# Substitutions in a minibinder against magnesium-dependent phosphatase-1

The target is magnesium-dependent phosphatase-1 from Lipomycetaceae.

Target sequence: MVNSDESFPKIVVFDLDYTLWQCWCDTHISPPVSRSKSDNAIVDRYGSQMAFYKDVPEILAHLKQNGIKVAAASRTCAPDVAKKMLSLLHVGGTRAIDHFEVLEIYPGSKITHFNFIQKQTGIEYHDMLFFDDETRNKEVEHRLGVKFIFVTEGVTWELYHQAIEEWRDHKKHRKSSK

Starting binder: NALFDALDEDDKRHLRQFFEFLDKLVGNPERVEELIRRAARRMADAGLTPEDLREMWREFRRERRQ

Backbone model:
């Protein structure tokens, strides 16, 4: 148990496309997909490979090791492809999909995704941290109070550590304004 | 291209990435066309049709040949 008042988010929520992997899974990936024989990657019917961004597996392992829940919030219109990719990709010998407490994968405003994440987990919005590569999804911060982190080149260790500090600052400002 | 210029920055970035991917597939026009139709479906909220994307793709290729 961490003794510090310095807290971590209770759940980290990731977008999928261009956040955990460098593609639009509903566009670039042509099913059926299978696991690569040699790499932590999927292969589609044209032989195109896709993997997590380099730091993502280690970050997912870190979150699990520290008891921080993980959810997906994705607007893709191909949820079966997204889930299949998560089931074929691996984190330290386990399926990546098994690292996710909640999968909210369907089109539409992410306000809906976050409402269901909150209902399923009971975790308050101010205890969430959200990574997404689209600025339009920052509405979850404005409307719900979820800390939004803009992603430009996928989730990296550098971005993750910066995001935790930003989340802590966000939480301090919430408390001090009382 | 006026349609491209009117897109928000998220959509502009995504389309540039998509066209760079298509550029690797120029020897397979049937696959390029399939991917354009998929991208139009993904970009439907931005009001883009497959023909709009084909026009933007033609412009992208023209600019890269210079």
């Amino acid at each position: 148990m961490v003794n510090s008042d310095e807290s971590f988010p209770k759940i980290v929520v990731f977008d999928l496309d261009y956040t955990l992997w460098q593609c639009w899974c509903d566009t670039h990936i042509s099913p059926p997909v299978s696991r690569s024989k040699s790499d932590n990657a999927i292969v589609d019917r044209y032989g195109s490979q896709m993997a997590f961004y380099k730091d993502v597996p280690e970050i997912l392992a870190h979150l699990k090791q520290n008891g921080i829940k993980v959810a997906a919030a994705s607007r893709t219109c191909a949820p079966d492809v997204a889930k299949k990719m998560l089931s074929l990709l691996h984190v330290g010998g386990t399926r990546a999909i098994d690292h996710f407490e909640v999968l909210e994968i369907y089109p539409g405003s992410k306000i809906t995704h976050f409402n269901f994440i909150q209902k399923q987990t009971g975790i308050e919005y101010h205890d969430m941290l959200f990574f997404d590569d689209e600025t339009r999804n920052k509405e979850v911060e404005h409307r719900l109070g979820v800390k939004f982190i803009f992603v430009t080149e996928g989730v990296t260790w550098e971005l993750y550590h910066q995001a935790i500090e930003e989340w802590r600052d966000h939480k301090k400002h919430r408390k001090s304004s009382k | 291209n006026a349609l491209f210029d009117a897109l928000d920055e998220d959509d502009k970035r995504h389309l540039r990435q998509f066209f760079e991917f298509l550029d690797k597939l120029v020897g397979n026009p049937e696959r390029v066309e399939e991917l354009i139709r998929r991208a139009a479906r993904r970009m439907a909220d931005a009001g883009l049709t497959p023909e709009d994307l084909r026009e933007m793709w033609r412009e992208f290729r023209r600019e890269r040949r210079q």

Every structure and binding outcome here is a computed prediction, and nothing has been measured.

1. Problem: The starting binder is the first parent. Its Phe21 rests against target His28, and its Ala39 grazes target Trp24 and Thr27. Does binding get better or worse with p.Phe21Asn and p.Ala39Tyr? Solution: Most likely neither, by prediction, so the parent stays. Asn21 hardly reaches His28, while Tyr39 settles against Trp24 and Thr27. An aromatic contact gained may offset one lost.

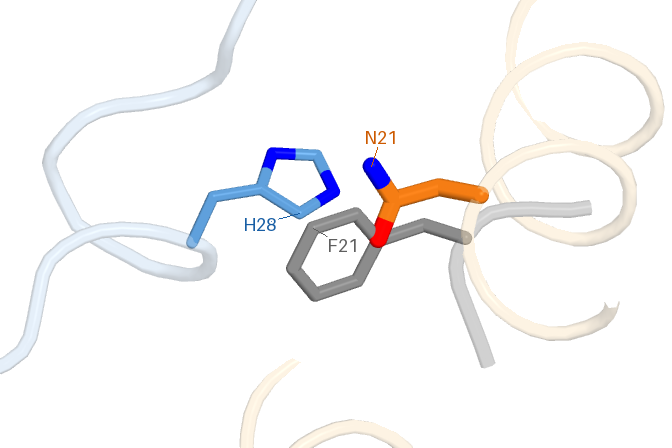
Binder p.Phe21Asn, with the old side chain in gray, the new one in orange and target His28 in blue. These views use one predicted model apiece and draw its polar contacts as dashes; a bond that most other predictions lack is treated as absent in the text.

2. Problem: Binder Asp10 lies against target Glu134 and Thr135, hydrogen bonding to Thr135 and to the backbone of Thr135 and Arg136. Binder Arg42 forms salt bridges with target Asp17 and Asp26 and leans on Trp24. What do p.Asp10Thr and p.Arg42Phe do to affinity? Solution: They lower predicted affinity, and neither is kept. The binder cannot be placed reliably. Aspartate suits backbone amides at the start of a helix, so its loss may matter, but the two effects cannot be separated.

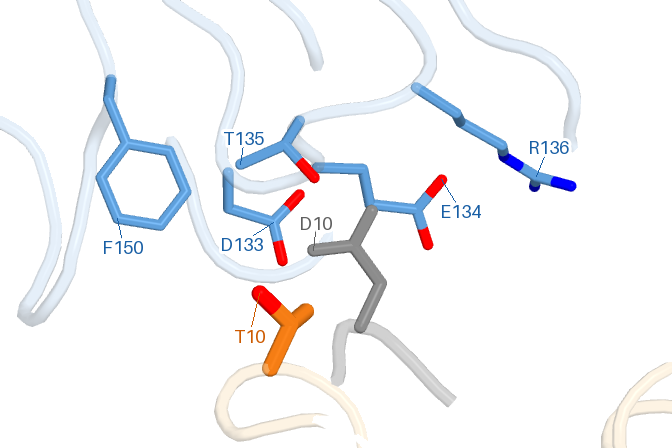
Binder p.Asp10Thr with target Glu134, Thr135 and Arg136.

3. Problem: Binder Arg38 sits against target Thr27 and hydrogen bonds to Ser30 and the backbone of Thr27 and Ile29. Is the effect of p.Arg38Glu on affinity positive, negative or null? Solution: Negative in the prediction, so the parent stands. Glu38 only brushes target Asp26 and Thr27, although binder Leu35 now nestles against Thr27. Glutamate cannot donate hydrogen bonds to backbone carbonyls and may be repelled by Asp26, which probably explains the loss.

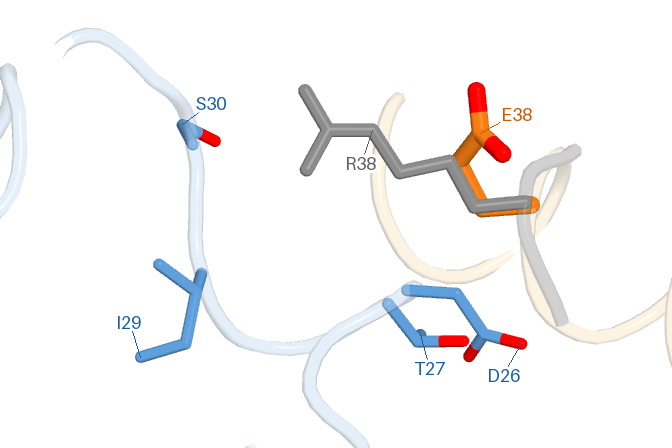
Binder p.Arg38Glu with target Asp26, Thr27, Ile29 and Ser30.

4. Problem: Binder Leu35 grazes target Thr27, and binder Asp45 has no lasting contact. Does binding to the target weaken or strengthen with p.Leu35Glu and p.Asp45Trp? Solution: It weakens, the prediction suggests, and both are dropped. Glu35 hydrogen bonds to target Ser30, Trp45 skims target Arg136, and binder Arg13 gains a salt bridge with target Asp133. However, binder Phe18 loses target Trp24, and binder Arg38 loses its hold on Thr27. Those losses may outweigh the gains.

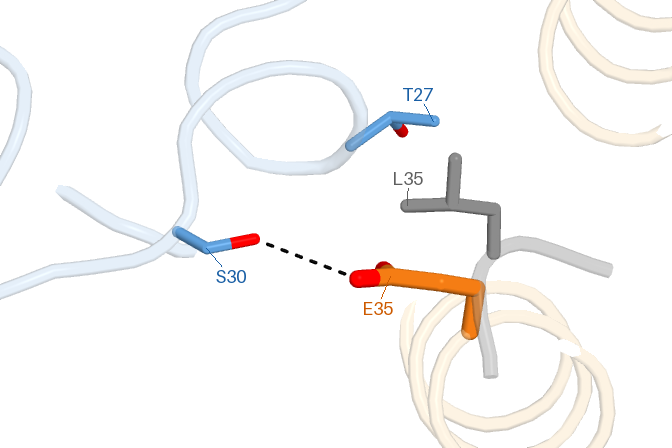
Binder p.Leu35Glu with target Thr27 and Ser30.

5. Problem: Binder Arg13 hydrogen bonds to the backbone of target Asp133 and lies on Phe150. Binder Arg31 lies on target Tyr46 and hydrogen bonds to Ser48, while binder Arg38 and Arg42 hold the target loop around Asp26 and Thr27. What happens to affinity with p.Arg13Gly, p.Arg31Trp, p.Arg38Gln and p.Arg42Gln? Solution: Computed affinity falls sharply, and the parent remains. No dependable binding arrangement emerges. Removing these arginines together probably costs too much hydrogen bonding and charge pairing, though none can be blamed individually.

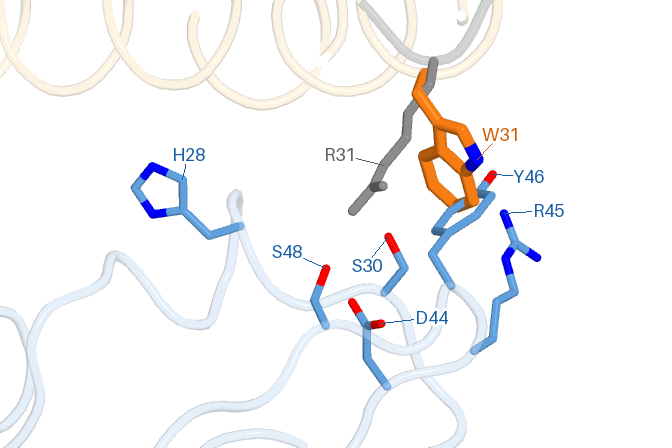
Binder p.Arg31Trp, overlaid on the parent's pose, with target Asp44, Tyr46 and Ser48.

6. Problem: Binder Asp10 holds target Thr135 and Arg136, and binder Arg31 holds target Tyr46 and Ser48. Binder Glu34 and Leu35 lightly touch target Tyr46 and Thr27, respectively. Is the combined effect of p.Asp10Ala, p.Arg31Tyr, p.Glu34Asn and p.Leu35Val positive, negative or null? Solution: Strongly negative for predicted affinity, so none is kept. The binder's placement is too uncertain to read contacts. Disturbing two separate hydrogen-bonding sites is a plausible cause.

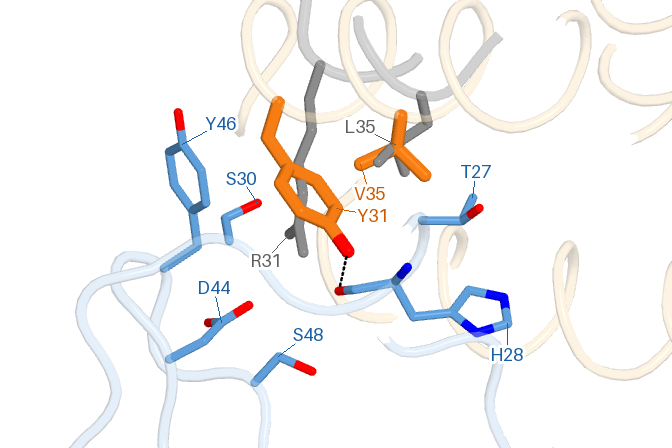
Binder p.Arg31Tyr and p.Leu35Val with target Thr27, Tyr46 and Ser48.

7. Problem: Binder Arg31 meets target Tyr46 and Ser48. Does binding improve or worsen with p.Arg31Lys alone? Solution: It is predicted to worsen, so arginine stays. Lys31 keeps both interactions and adds a salt bridge with target Asp44. The contacts do not explain the decline, but positive charge alone appears insufficient here.

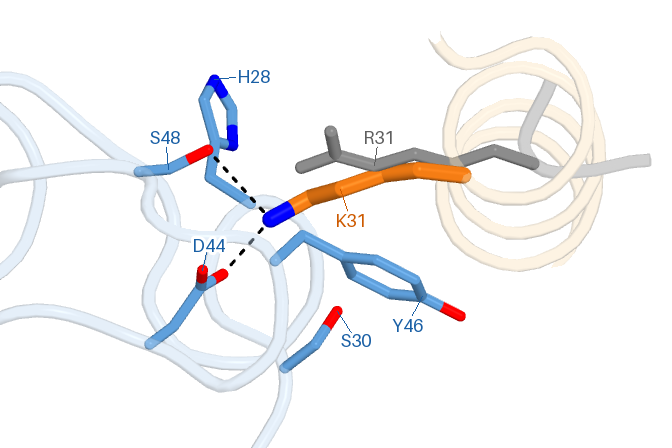
Binder p.Arg31Lys with target Asp44, Tyr46 and Ser48.

8. Problem: Binder Arg42 pairs with target Asp17 and Asp26 and leans on Trp24. What does p.Arg42Leu do to affinity? Solution: It leaves predicted affinity about the same, and the parent is retained. Leu42 fits against target Asp26 and Cys77. The salt bridges may be worth little after the cost of shedding water, letting nonpolar contact stand in for them.

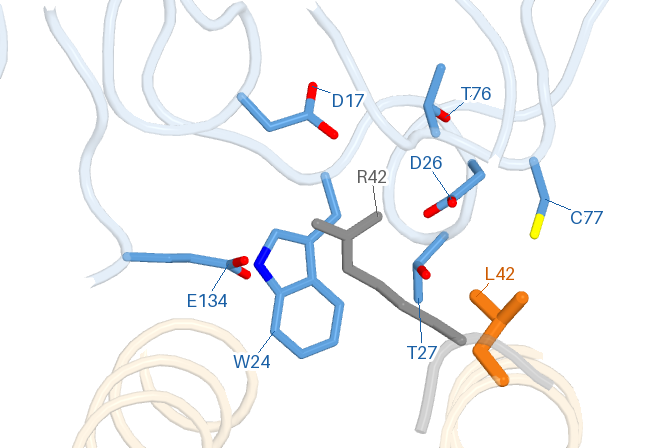
Binder p.Arg42Leu with target Asp17, Trp24, Asp26 and Cys77.

9. Problem: Binder Leu35 skims target Thr27, and binder Arg42 bridges target Asp17 and Asp26. Is the effect of p.Leu35Gln with p.Arg42Met positive, negative or null? Solution: Negative for modelled affinity, and the pair is dropped. Gln35 hydrogen bonds to the Thr27 backbone, while Met42 only brushes Asp26 and Thr27. Since leucine is tolerated at 42, lost salt bridges alone seem an unlikely cause. Looser packing there, or a polar residue at 35, may contribute.

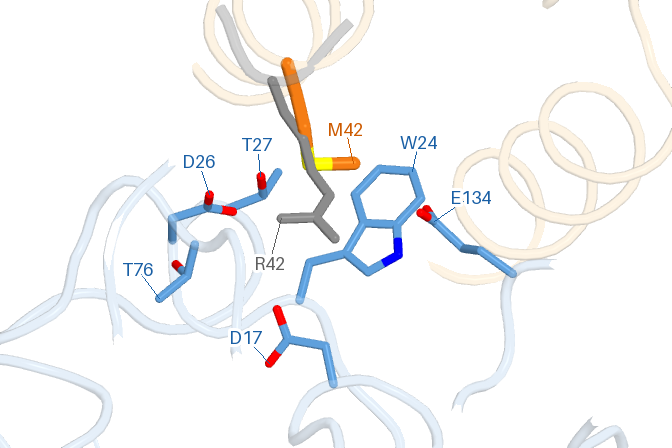
Binder p.Arg42Met with target Asp17, Asp26 and Thr27.

10. Problem: Binder Phe21 rests on target His28. Is binding better or worse with p.Phe21Trp? Solution: Better, according to the prediction, and this design becomes the parent. Trp21 keeps His28 and also reaches target Cys23 and Met50. The larger ring probably covers more of this partly nonpolar patch, consistent with the reduced contact of the smaller asparagine.

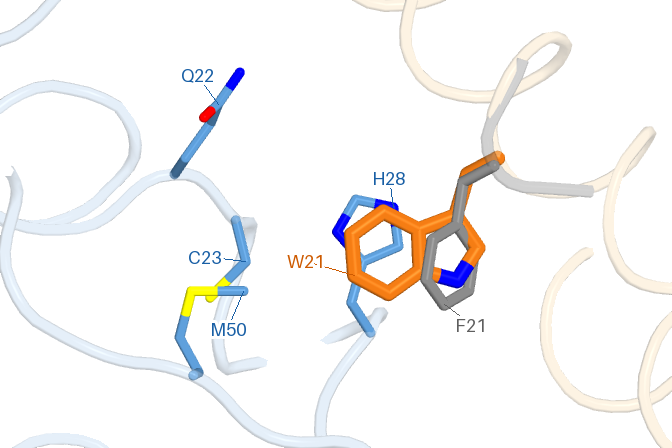
Binder p.Phe21Trp with target Cys23, His28 and Met50.

11. Problem: Binder Leu35 now grazes target Thr27 and His28, while binder Arg38 hydrogen bonds to target Thr27, Ile29 and Ser30. What do p.Leu35Ala and p.Arg38Lys do to affinity? Solution: They raise predicted affinity, and both join Trp21 in the parent. Ala35 scarcely touches Thr27. Lys38 lies against Thr27 and keeps the bonds to Ser30 and the Ile29 backbone. Binder Arg13 gains a salt bridge with target Asp133, while binder Trp21 loses target Met50. Smaller side chains may fit this loop more comfortably while preserving a donor, but neither substitution is tested alone.

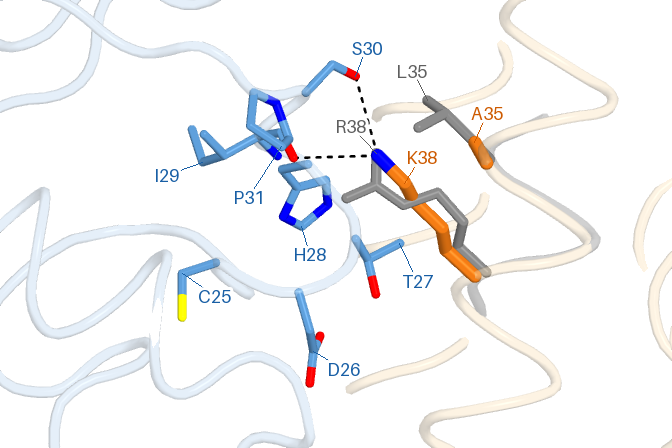
Binder p.Arg38Lys and p.Leu35Ala with target Thr27, His28, Ile29 and Ser30.

12. Problem: Binder Leu15 brushes target Trp24, and binder Arg31 holds target Tyr46 and Ser48. Binder Glu34 now pairs with target Arg45 and hydrogen bonds to Tyr46, while binder Arg42 bridges target Asp17 and Asp26. Is the effect of p.Leu15Arg, p.Arg31Gln, p.Glu34Arg and p.Arg42Asp positive, negative or null? Solution: Strongly negative for computed affinity, so the parent stays. The complex cannot be modelled with confidence. The reversals at 34 and 42 would each face a like charge, making repulsion a reasonable suspect.

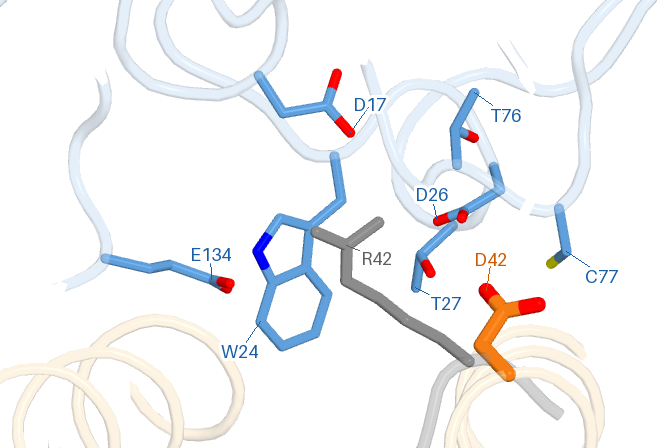
Binder p.Arg42Asp, overlaid on the parent's pose, with target Asp17, Trp24 and Asp26.

13. Problem: Binder Arg65, in the fourth helix, has no persistent target contact. Does the p.Arg65His variant hold the target more tightly or more loosely? Solution: Most likely neither, by prediction, and the parent is unchanged. His65 also stays off the target, which probably explains the indifference.

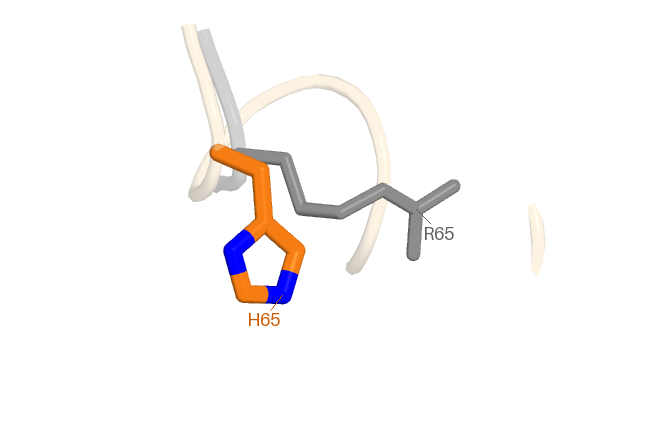
Binder p.Arg65His, with no target residue near enough to draw.

14. Problem: Binder Gln17 lies against target Tyr18, and binder Asn28 grazes target Tyr46. Binder Arg41 and Arg65 make no lasting contact. What do p.Gln17Pro, p.Asn28Asp, p.Arg41Val and p.Arg65His do to affinity? Solution: They raise it in the prediction, and all enter the parent. Pro17 and His65 sit clear of the target, Asp28 still grazes Tyr46, and Val41 brushes target Cys77. Binder His14 trades target Glu134 for Tyr18, and binder Arg13 trades its salt bridge with target Asp133 for contact with Phe150. These shifts do not clearly explain the gain. His65 makes little difference alone, and the others are not separated.

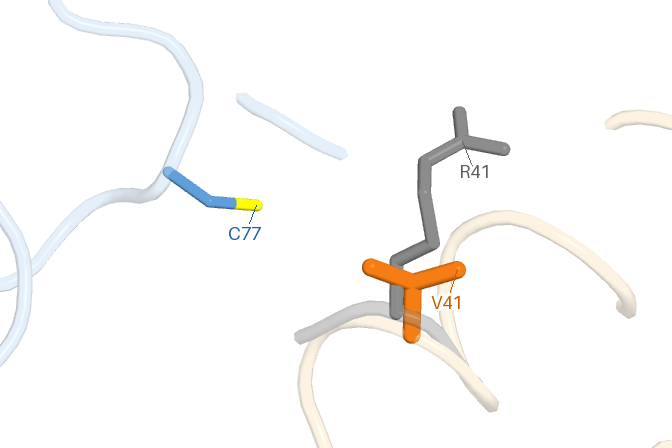
Binder p.Arg41Val with target Cys77.

15. Problem: Binder Asp11 forms a salt bridge with target Arg136, while binder Pro17 has no regular partner. Is the effect of p.Asp11Leu and p.Pro17Asp positive, negative or null? Solution: Negative for predicted affinity, so neither is kept. Leu11 skims target Trp24, and the binder's new Asp17 touches and hydrogen bonds to target Tyr18. Binder Glu34 and Met43 gain contacts with target Arg45 and Trp24, respectively. However, Arg136 loses its salt bridges to binder Asp8 and Asp11 and its backbone bond to binder Asp10. Weakening that acidic cluster probably outweighs the additions.

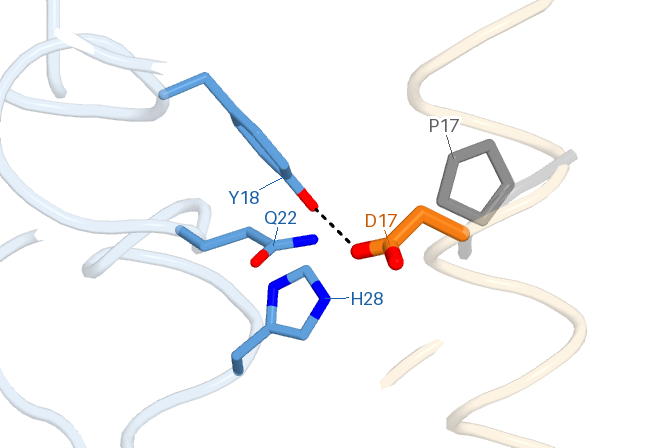
Binder p.Pro17Asp with target Tyr18, Gln22 and His28.

The best overall is design 14, predicted to bind far better than the start, with a confidently modelled interface. It carries p.Gln17Pro, p.Phe21Trp, p.Asn28Asp, p.Leu35Ala, p.Arg38Lys, p.Arg41Val and p.Arg65His.

Final binder: NALFDALDEDDKRHLRPFFEWLDKLVGDPERVEEAIRKAAVRMADAGLTPEDLREMWREFRRERHQ

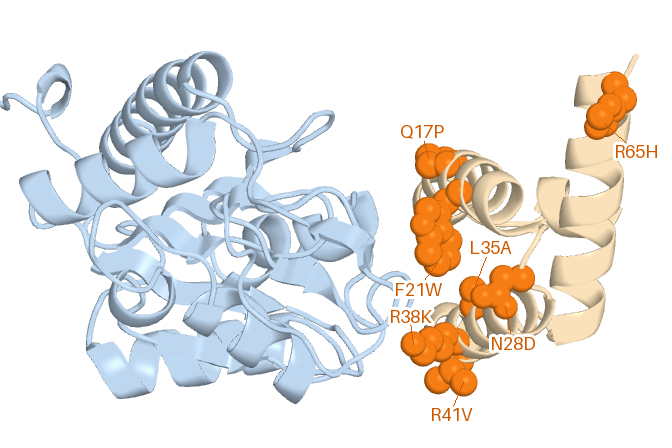
The final complex, with the target in pale blue, the binder in pale orange and side chains that differ from the start as orange spheres.

The predictions favor a binder with aspartates at 8, 10 and 11 around target Thr135 and Arg136. Along the second helix, binder Arg13 and His14 hydrogen bond to target Asp133, and binder Phe18 covers target Trp24 and Thr27, though none of these positions is tested alone. Position 21 favors a large aromatic against target His28, and tryptophan there is the only gain traced to a single substitution.

On the binder's third helix, the predictions favor arginine over lysine at 31, beside target Tyr46 and Ser48, with binder Glu34 also bonding to Tyr46. They favor a positive hydrogen bond donor at 38 for target Ile29 and Ser30, best seen as lysine paired with alanine at 35. Position 42 accepts arginine or leucine. They disfavor glutamate at 38, along with combinations that strip the acidic cluster, put glutamate or glutamine at 35, reverse the charges at 34 and 42, or remove several interface arginines at once.